# Nanobody mutations against an Aphidomorpha RBP11-like protein

The target was the DNA-directed RNA polymerase RBP11-like dimerisation domain-containing protein from Aphidomorpha.

Target sequence: MTELLEDDVNIGPSELDRTFVFEDEGHTLGSLLTYILESFPETDFCAYSIRHPSENKIYLRLKVKNGHTVEDVFKRGFQELNQLLNHVKKTFNKAISTYEDTKATE

Starting nanobody, numbered sequentially along the chain: EVQLVESGGGLVQPGGSLTLSCAASGSTFSIKSMAWYRQAPGKKRELVAGITIYGYTYYMDSVKGRFTISRDNAKNSVYLQMNSLRAEDTAVYYCTARAGRGRRDRATQYWGQGTLVTVSS

Structure prediction before any mutation:
Amino acid sequence: MTELLEDDVNIGPSELDRTFVFEDEGHTLGSLLTYILESFPETDFCAYSIRHPSENKIYLRLKVKNGHTVEDVFKRGFQELNQLLNHVKKTFNKAISTYEDTKATE
Amino acid sequence: EVQLVESGGGLVQPGGSLTLSCAASGSTFSIKSMAWYRQAPGKKRELVAGITIYGYTYYMDSVKGRFTISRDNAKNSVYLQMNSLRAEDTAVYYCTARAGRGRRDRATQYWGQGTLVTVSS
Repeated sequence: MTELLEDDVNIGPSELDRTFVFEDEGHTLGSLLTYILESFPETDFCAYSIRHPSENKIYLRLKVKNGHTVEDVFKRGFQELNQLLNHVKKTFNKAISTYEDTKATE
Repeated sequence: EVQLVESGGGLVQPGGSLTLSCAASGSTFSIKSMAWYRQAPGKKRELVAGITIYGYTYYMDSVKGRFTISRDNAKNSVYLQMNSLRAEDTAVYYCTARAGRGRRDRATQYWGQGTLVTVSS
């Protein structure tokens, strides 16, 4: 059994291991999206980096287990992020409404 | 290390209900997410339902509306309420969790031993 064939096996399909580049993003998106994606049971590895601070972009690597694709897992990560942001907006609107009701009782 | 212990599997008639439970235990850990997978004979293991790190739930299409996943963070436990069971739901169900000891630790994935659910008339 030749171990040199490991390179062919280790070059997984792009569906299992990809690096995504996000222009005009930094630690805010990088850390949050990595935190979400790394928590998923399908995720083997997820991390982001900023290679050059002056580039104003992040590199996010996502590797997933066999039976899944990086595209599907990434989409769920974005869906969770959207749900989180919608929750924050809803909480903010409720706080504004409560404040206005308080002022109206004067 | 984290240990996952499943319970609640068994034999049930079509249309019936079961509740699966999974409790996580072990030394110092932080559970980030929990999920249920299942594996029927001759099929690959498939994701059934999960709870994300922010507590949102997700389900495979065939179980939406019939299964409900929930989590009790105080007990480090996850539950799968299975209603309107069908023959195709017959499988070994596995609990899984991603957990770390702190914010900086990479999360490690842990698996339970599995619990058998048989749906048969």

All structures and binding effects described here were computed, and none was measured.

## Step 1: S33K and Y58R

Combining S33K in the binder's CDR1 with Y58R in CDR2 was computed to be unfavorable, so the starting sequence remained the working design. S33 had hydrogen-bonded to the backbone of target S39, while Y58 lay against target R76. The variant could not be placed reliably. Lysine may have been too long for its site, or the new arginine may have repelled R76.

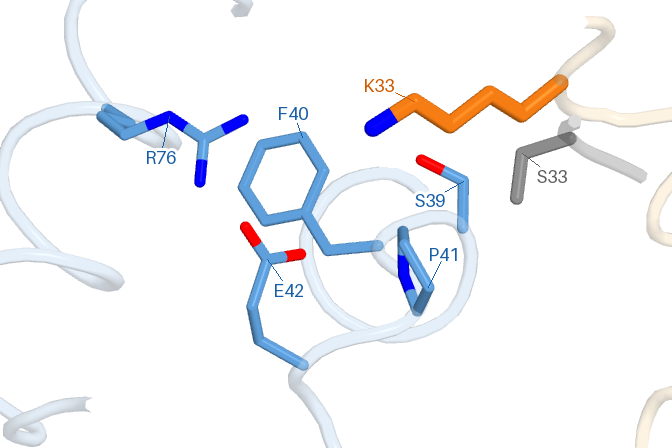
S33K near target S39, F40 and P41, with the old side chain gray, the new one orange and target residues blue. Each close-up shows one of several predicted models, with close polar atoms joined by dashes; the text follows the consensus of the predictions, so the two can differ.

## Step 2: T52D and Y56W

The CDR2 pair T52D and Y56W was predicted to diminish binding and was dropped. T52 had touched target F40 and hydrogen-bonded to target E80, and Y56 had rested on the target helix at E80, Q83 and L84. No dependable binding mode emerged. Aspartate beside E80 would bring negative charges together, although the bulkier tryptophan could also have contributed.

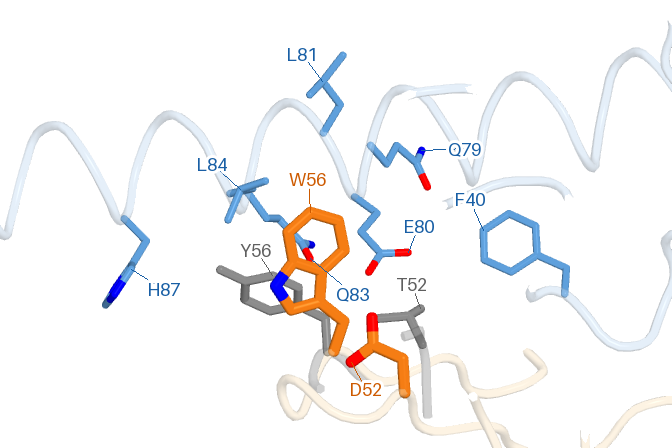
T52D and Y56W laid onto the earlier pose, near target F40, E80, Q83 and L84.

## Step 3: R98M

R98M, in CDR3, was predicted to boost binding greatly and entered the working design. Arginine had hydrogen-bonded to the target backbone at E38, F40 and T43, but its positive charge sat close to target K65. Methionine gave up those bonds while still lying against target S39, F40 and P41. A flexible, neutral side chain probably kept the useful packing without the repulsion.

Elsewhere, binder K32 reached target S39, binder Y37 hydrogen-bonded to target E42, and the backbone of binder I53 bonded to target E80. Some CDR2 packing against target Y35 and I36 was lost.

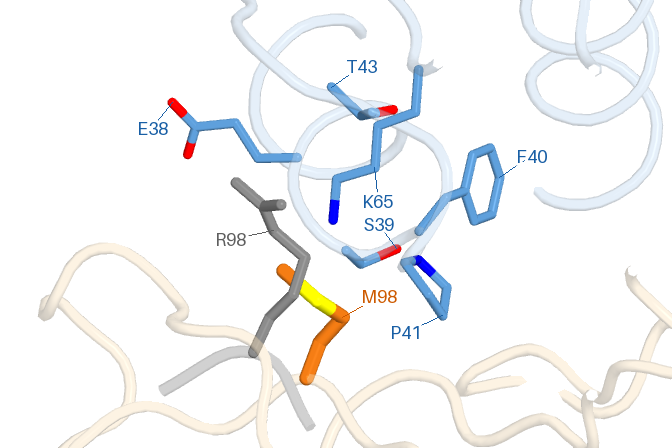
R98M beside target E38, S39, F40, P41, T43 and K65.

## Step 4: T52R and Q109A

T52R with the CDR3 mutation Q109A was computed to be strongly unfavorable, and neither was kept. T52 had fitted against target F40 and E80, while Q109 touched target P41 and hydrogen-bonded to target K65. The new complex was too uncertain to interpret. Arginine may have overfilled the threonine's space, and alanine could not have supplied glutamine's side-chain hydrogen bond.

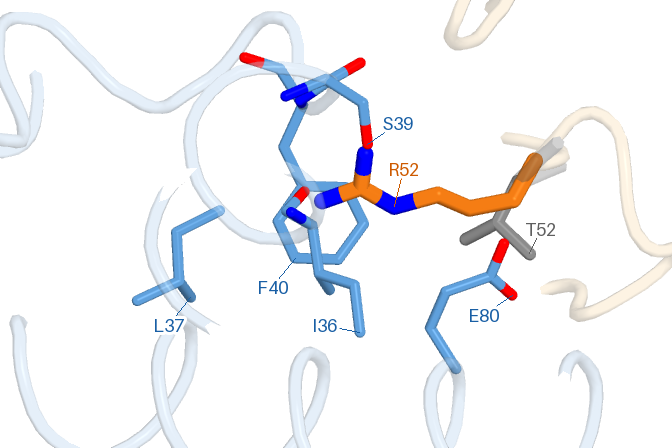
T52R superimposed on the earlier pose, with target I36, S39, F40 and E80.

## Step 5: I53L and R103G

I53L in CDR2 and R103G in CDR3 were together computed to be favorable, and both joined R98M in the working design. Leucine retained the backbone hydrogen bond to target E80 but lost isoleucine's contact with target S39. Binder position 103 had no persistent target contact before or after. These contacts did not explain the gain, and neither mutation could be credited separately.

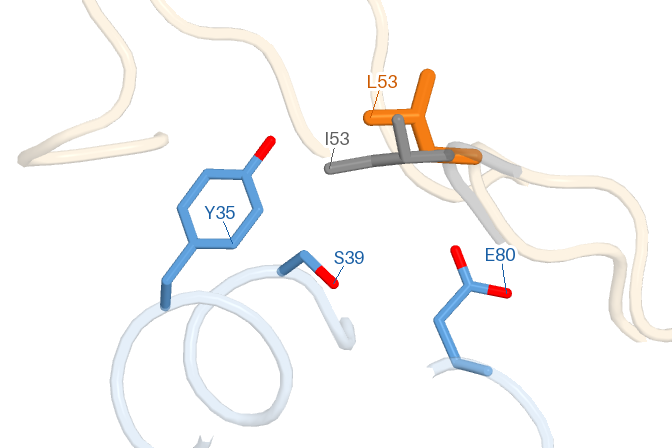
I53L with target Y35, S39 and E80.

## Step 6: Y54H and Q109I

Pairing Y54H in CDR2 with Q109I was predicted to diminish binding sharply, leaving the working design unchanged. Y54 had stretched across target E80, Q83, L84 and H87, with its backbone bonded to E80. The variant had no trustworthy placement. Smaller, more polar histidine may have covered that helix poorly, while isoleucine lacked the amide that had bonded to target K65.

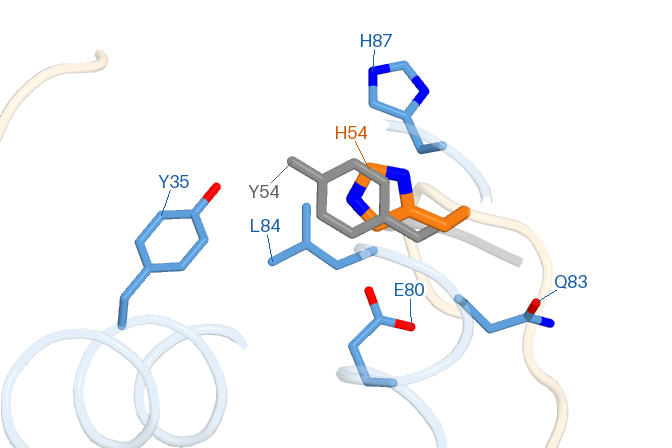
Y54H laid onto the earlier pose, among target Y35, E80, Q83, L84 and H87.

## Step 7: K32N and Y58S

K32N in CDR1 plus Y58S was computed to be highly unfavorable and was discarded. Asparagine hydrogen-bonded to target S39, where lysine had packed. Serine still touched target R76 but exchanged tyrosine's hydrogen bond with that residue for one with target E42.

The binder also shifted, bringing its framework residues A35 and L47 against target P41, while binder Y37 lost its hydrogen bonds to target E42 and H68. The new contacts apparently did not compensate for the disturbed arrangement.

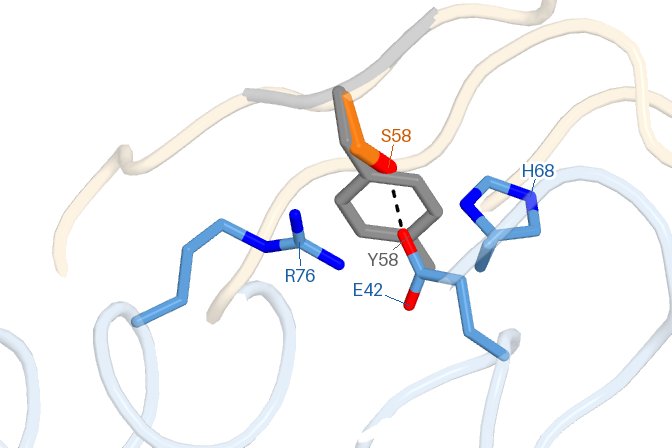
Y58S near target E42, H68 and R76, with the old binder laid onto the new pose.

## Step 8: Y54R and M98W

Y54R and M98W were predicted to diminish binding severely and were not retained. Y54 had covered the target helix around L84, and M98 had fitted against target S39, F40 and P41. Without a reliable complex, the cause remained open. A charge may have suited the partly nonpolar helix surface poorly, or rigid tryptophan may have crowded the loop.

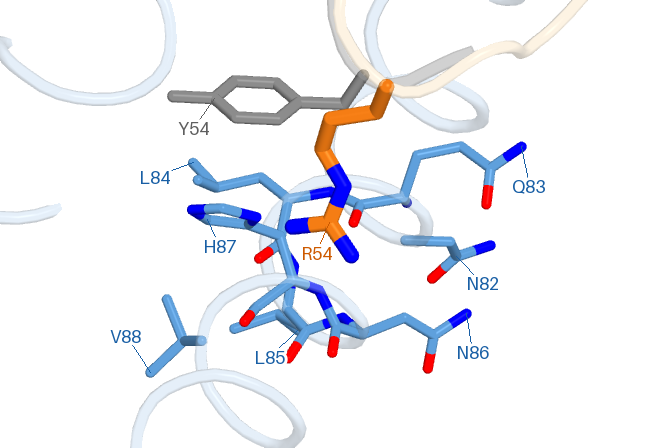
Y54R superimposed on the earlier pose, beside target Q83, L84 and H87.

## Step 9: T52K

On its own, T52K was computed to be very unfavorable, so threonine stayed. It had nestled among target F40, R76 and E80, hydrogen-bonding to E80. Lysine might have seemed a natural partner for that glutamate, yet no convincing binding mode resulted. Together with the earlier aspartate and arginine variants, this suggested a tight site suited to a small, uncharged side chain.

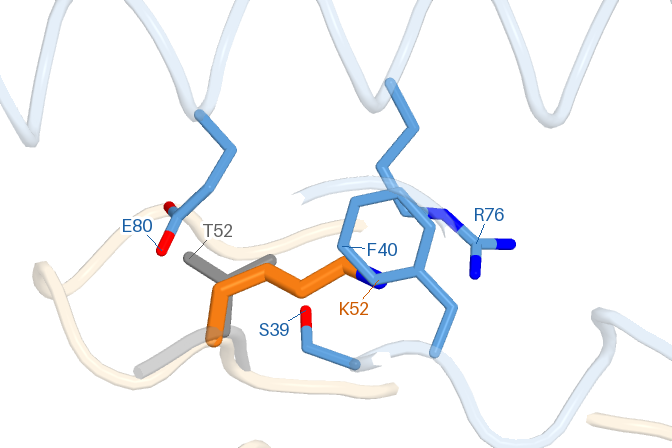
T52K laid onto the earlier pose, among target S39, F40, R76 and E80.

## Step 10: Y54A and R104K

Y54A combined with R104K in CDR3 was predicted to diminish binding greatly and was set aside. Y54 had lain along the target helix from E80 to H87, whereas R104 only grazed target Y35. The variant's position was unresolved. Losing the ring seemed the likelier cause than a conservative swap at the edge, though this pair could not separate them.

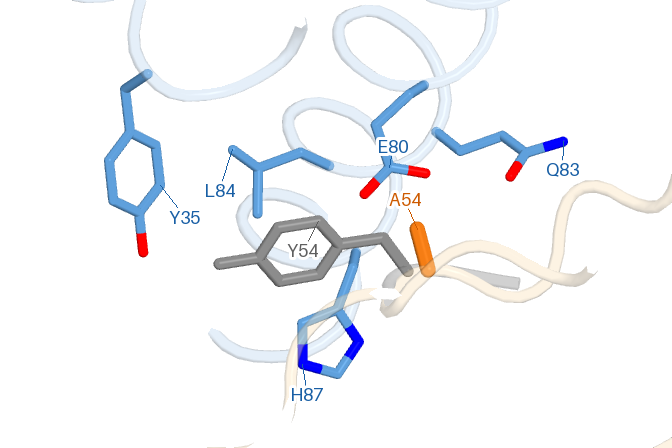
Y54A with target Y35, E80, Q83, L84 and H87.

## Step 11: S33W and Y54T

The combination of S33W and Y54T was computed to be strongly unfavorable and went no further. S33 had bonded to the backbone of target S39 and touched target P41, a close approach that probably left little room for tryptophan. Threonine was also unlikely to match the reach of Y54 across the target helix. No dependable structure was available to check either idea.

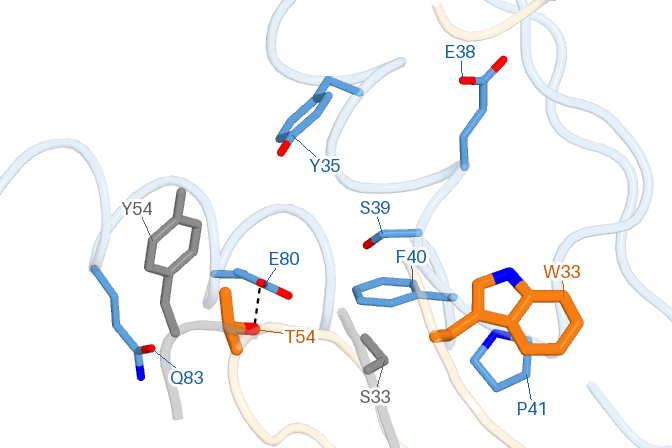
S33W and Y54T near target S39, P41, E80 and Q83.

## Step 12: Y58N and R104N

Introducing Y58N and R104N was predicted to diminish binding steeply, and the working design stood. Y58 had both leaned on and hydrogen-bonded to target R76, while R104 made only glancing contact with target Y35. The variant could not be positioned with certainty. As with Y58S, removing an aromatic face from beside the arginine may have been costly, but both cases involved another mutation.

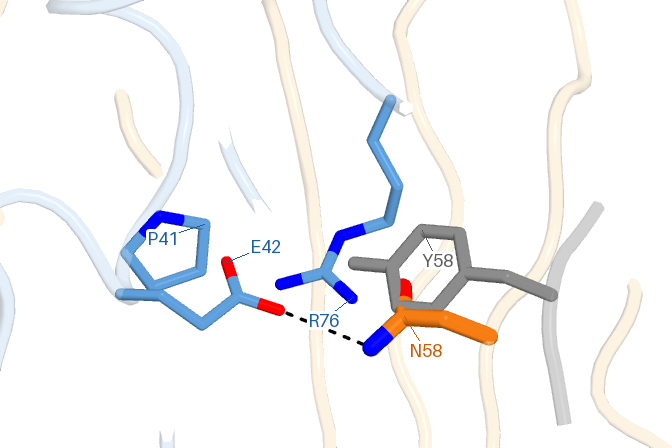
Y58N beside target P41, E42 and R76.

## Step 13: A107L

A107L, in CDR3, was computed to be about neutral and was not adopted at this step. Alanine had made no lasting target contact, whereas leucine reached target E38 and S39. Meanwhile, binder Y37 lost its packing against target E42 and its hydrogen bond to target H68. The gain and the losses may have roughly cancelled.

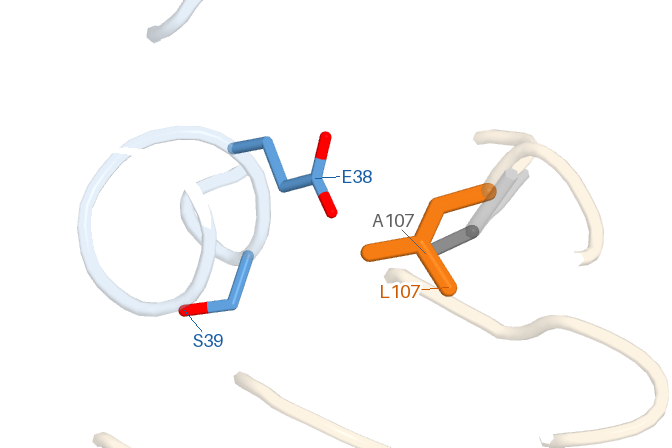
A107L next to target E38 and S39.

## Step 14: K32Y and M98Y

K32Y with M98Y was computed to be highly unfavorable, so both were left out. K32 had rested against target S39, and M98 against target S39, F40 and P41. No credible arrangement emerged for the variant. The added rings may have crowded the same short stretch of target, consistent with the earlier pair containing M98W.

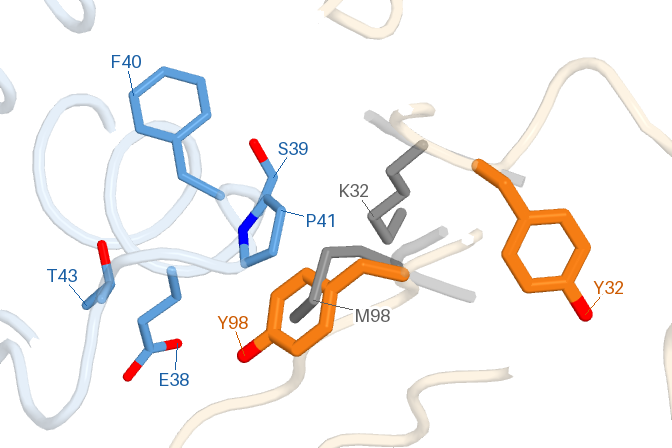
K32Y and M98Y around target E38, S39, F40 and P41.

## Step 15: L53R and Q109R

L53R and Q109R were predicted to diminish binding by a large margin and were rejected. R53 kept the backbone bond to target E80 and added a hydrogen bond to target Y35. R109 bonded to the backbone of target P41, but replaced glutamine's hydrogen bond to target K65 with a close approach of like charges. Binder Y37 also lost its packing on target E42. Repulsion from K65 was a plausible cause, echoing R98, although L53R could have shared the blame.

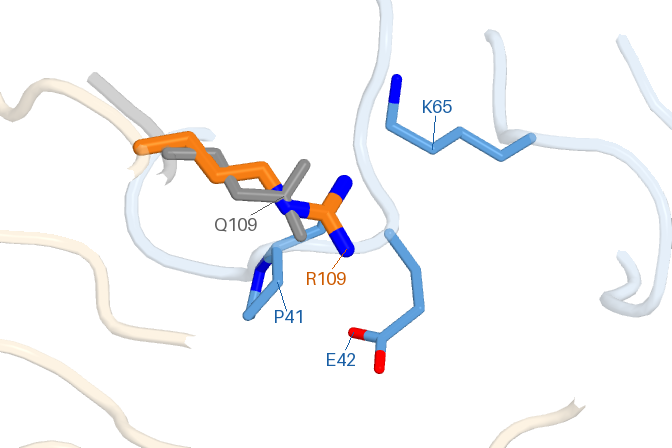
Q109R with target P41, E42 and K65.

## Step 16: Y54A

Y54A alone was computed to be strongly unfavorable, and tyrosine was retained. Alanine preserved the backbone hydrogen bond to target E80 and still touched target Q83 and L84, but no longer packed against E80 or H87. Neighboring binder L53 lost its own backbone bond to E80, while binder K32 gained a hydrogen bond to target Y35. The ring therefore seemed both to cover the helix and to help seat CDR2. Its removal could have accounted for step 10 without any effect from R104K.

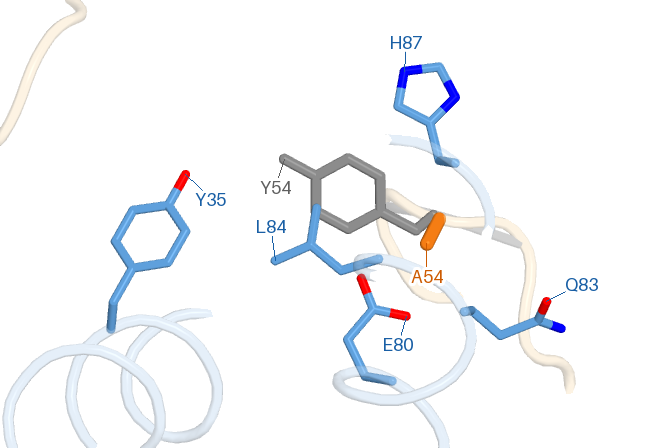
Y54A facing target E80, Q83, L84 and H87.

## Step 17: S33G and A107L

Together, S33G and A107L were predicted to boost binding, and both entered the working design. Glycine lost serine's contact with target P41 but formed a backbone-to-backbone hydrogen bond with target S39, while L107 lay against target E38. Binder Y54 gained a hydrogen bond to target Y35, and binder Y58 gained packing on target E42 while losing its bond to target R76.

Since A107L alone had been about neutral, the gain pointed to S33G or to the combination. Having no side chain may have let CDR1 settle closer to the target backbone.

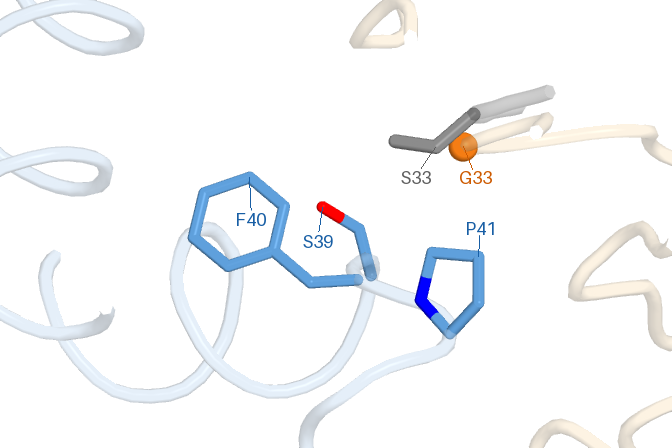
S33G beside target S39, F40 and P41.

## Step 18: Y54F and M98Y

Y54F paired with M98Y was computed to be very unfavorable and was not carried forward. Y54 had hydrogen-bonded to target Y35, and M98 had packed along target S39 to P41. The variant yielded no reliable complex. Phenylalanine kept the ring without its hydroxyl, but M98Y had already appeared in an unfavorable pair, so the hydroxyl's importance remained uncertain.

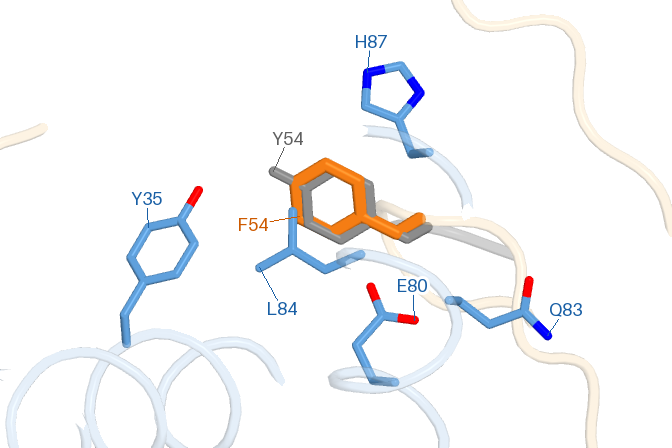
Y54F among target Y35, E80, Q83, L84 and H87.

## The resulting design and what the target favored

The best design carried S33G, I53L, R98M, R103G and A107L. It was computed to be far more favorable than the start, with a confidently modelled interface.

Final sequence: EVQLVESGGGLVQPGGSLTLSCAASGSTFSIKGMAWYRQAPGKKRELVAGITLYGYTYYMDSVKGRFTISRDNAKNSVYLQMNSLRAEDTAVYYCTAMAGRGGRDRLTQYWGQGTLVTVSS

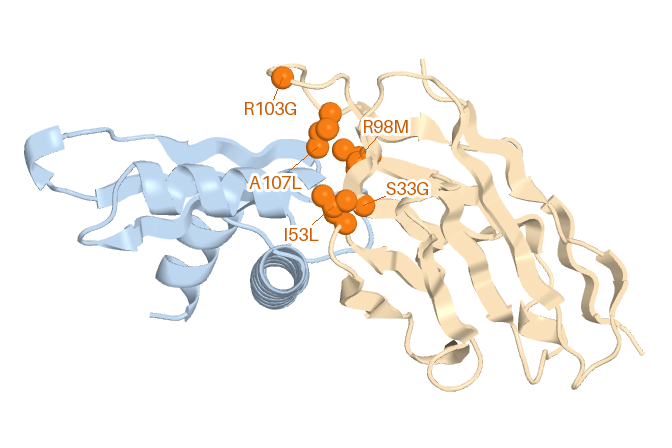
The whole final complex, with the target pale blue, the binder pale orange and side chains that differ from the start as orange spheres.

Around target S39 to P41, the predictions favored a close, uncharged fit: flexible methionine at binder position 98, and glycine at 33 accompanied by leucine at 107. Binder Q109 offered target K65 a neutral hydrogen-bonding partner.

Along the target helix from R76 to H87, they favored small, polar threonine at binder position 52 and tyrosine at 54, with the CDR2 backbone bonded to target E80. Other binder tyrosines completed the surface, with Y56 against target R76 and Q79, Y58 against target E42 and R76, and framework Y37 bonded to target E42 and H68.

Single mutations argued most directly against arginine at binder position 98, lysine at 52 and removal of the ring at 54. Paired mutations suggested, less firmly, avoiding bulk at 33, aromatics at 98, replacement of Y58 and positive charge at 109, close to target K65.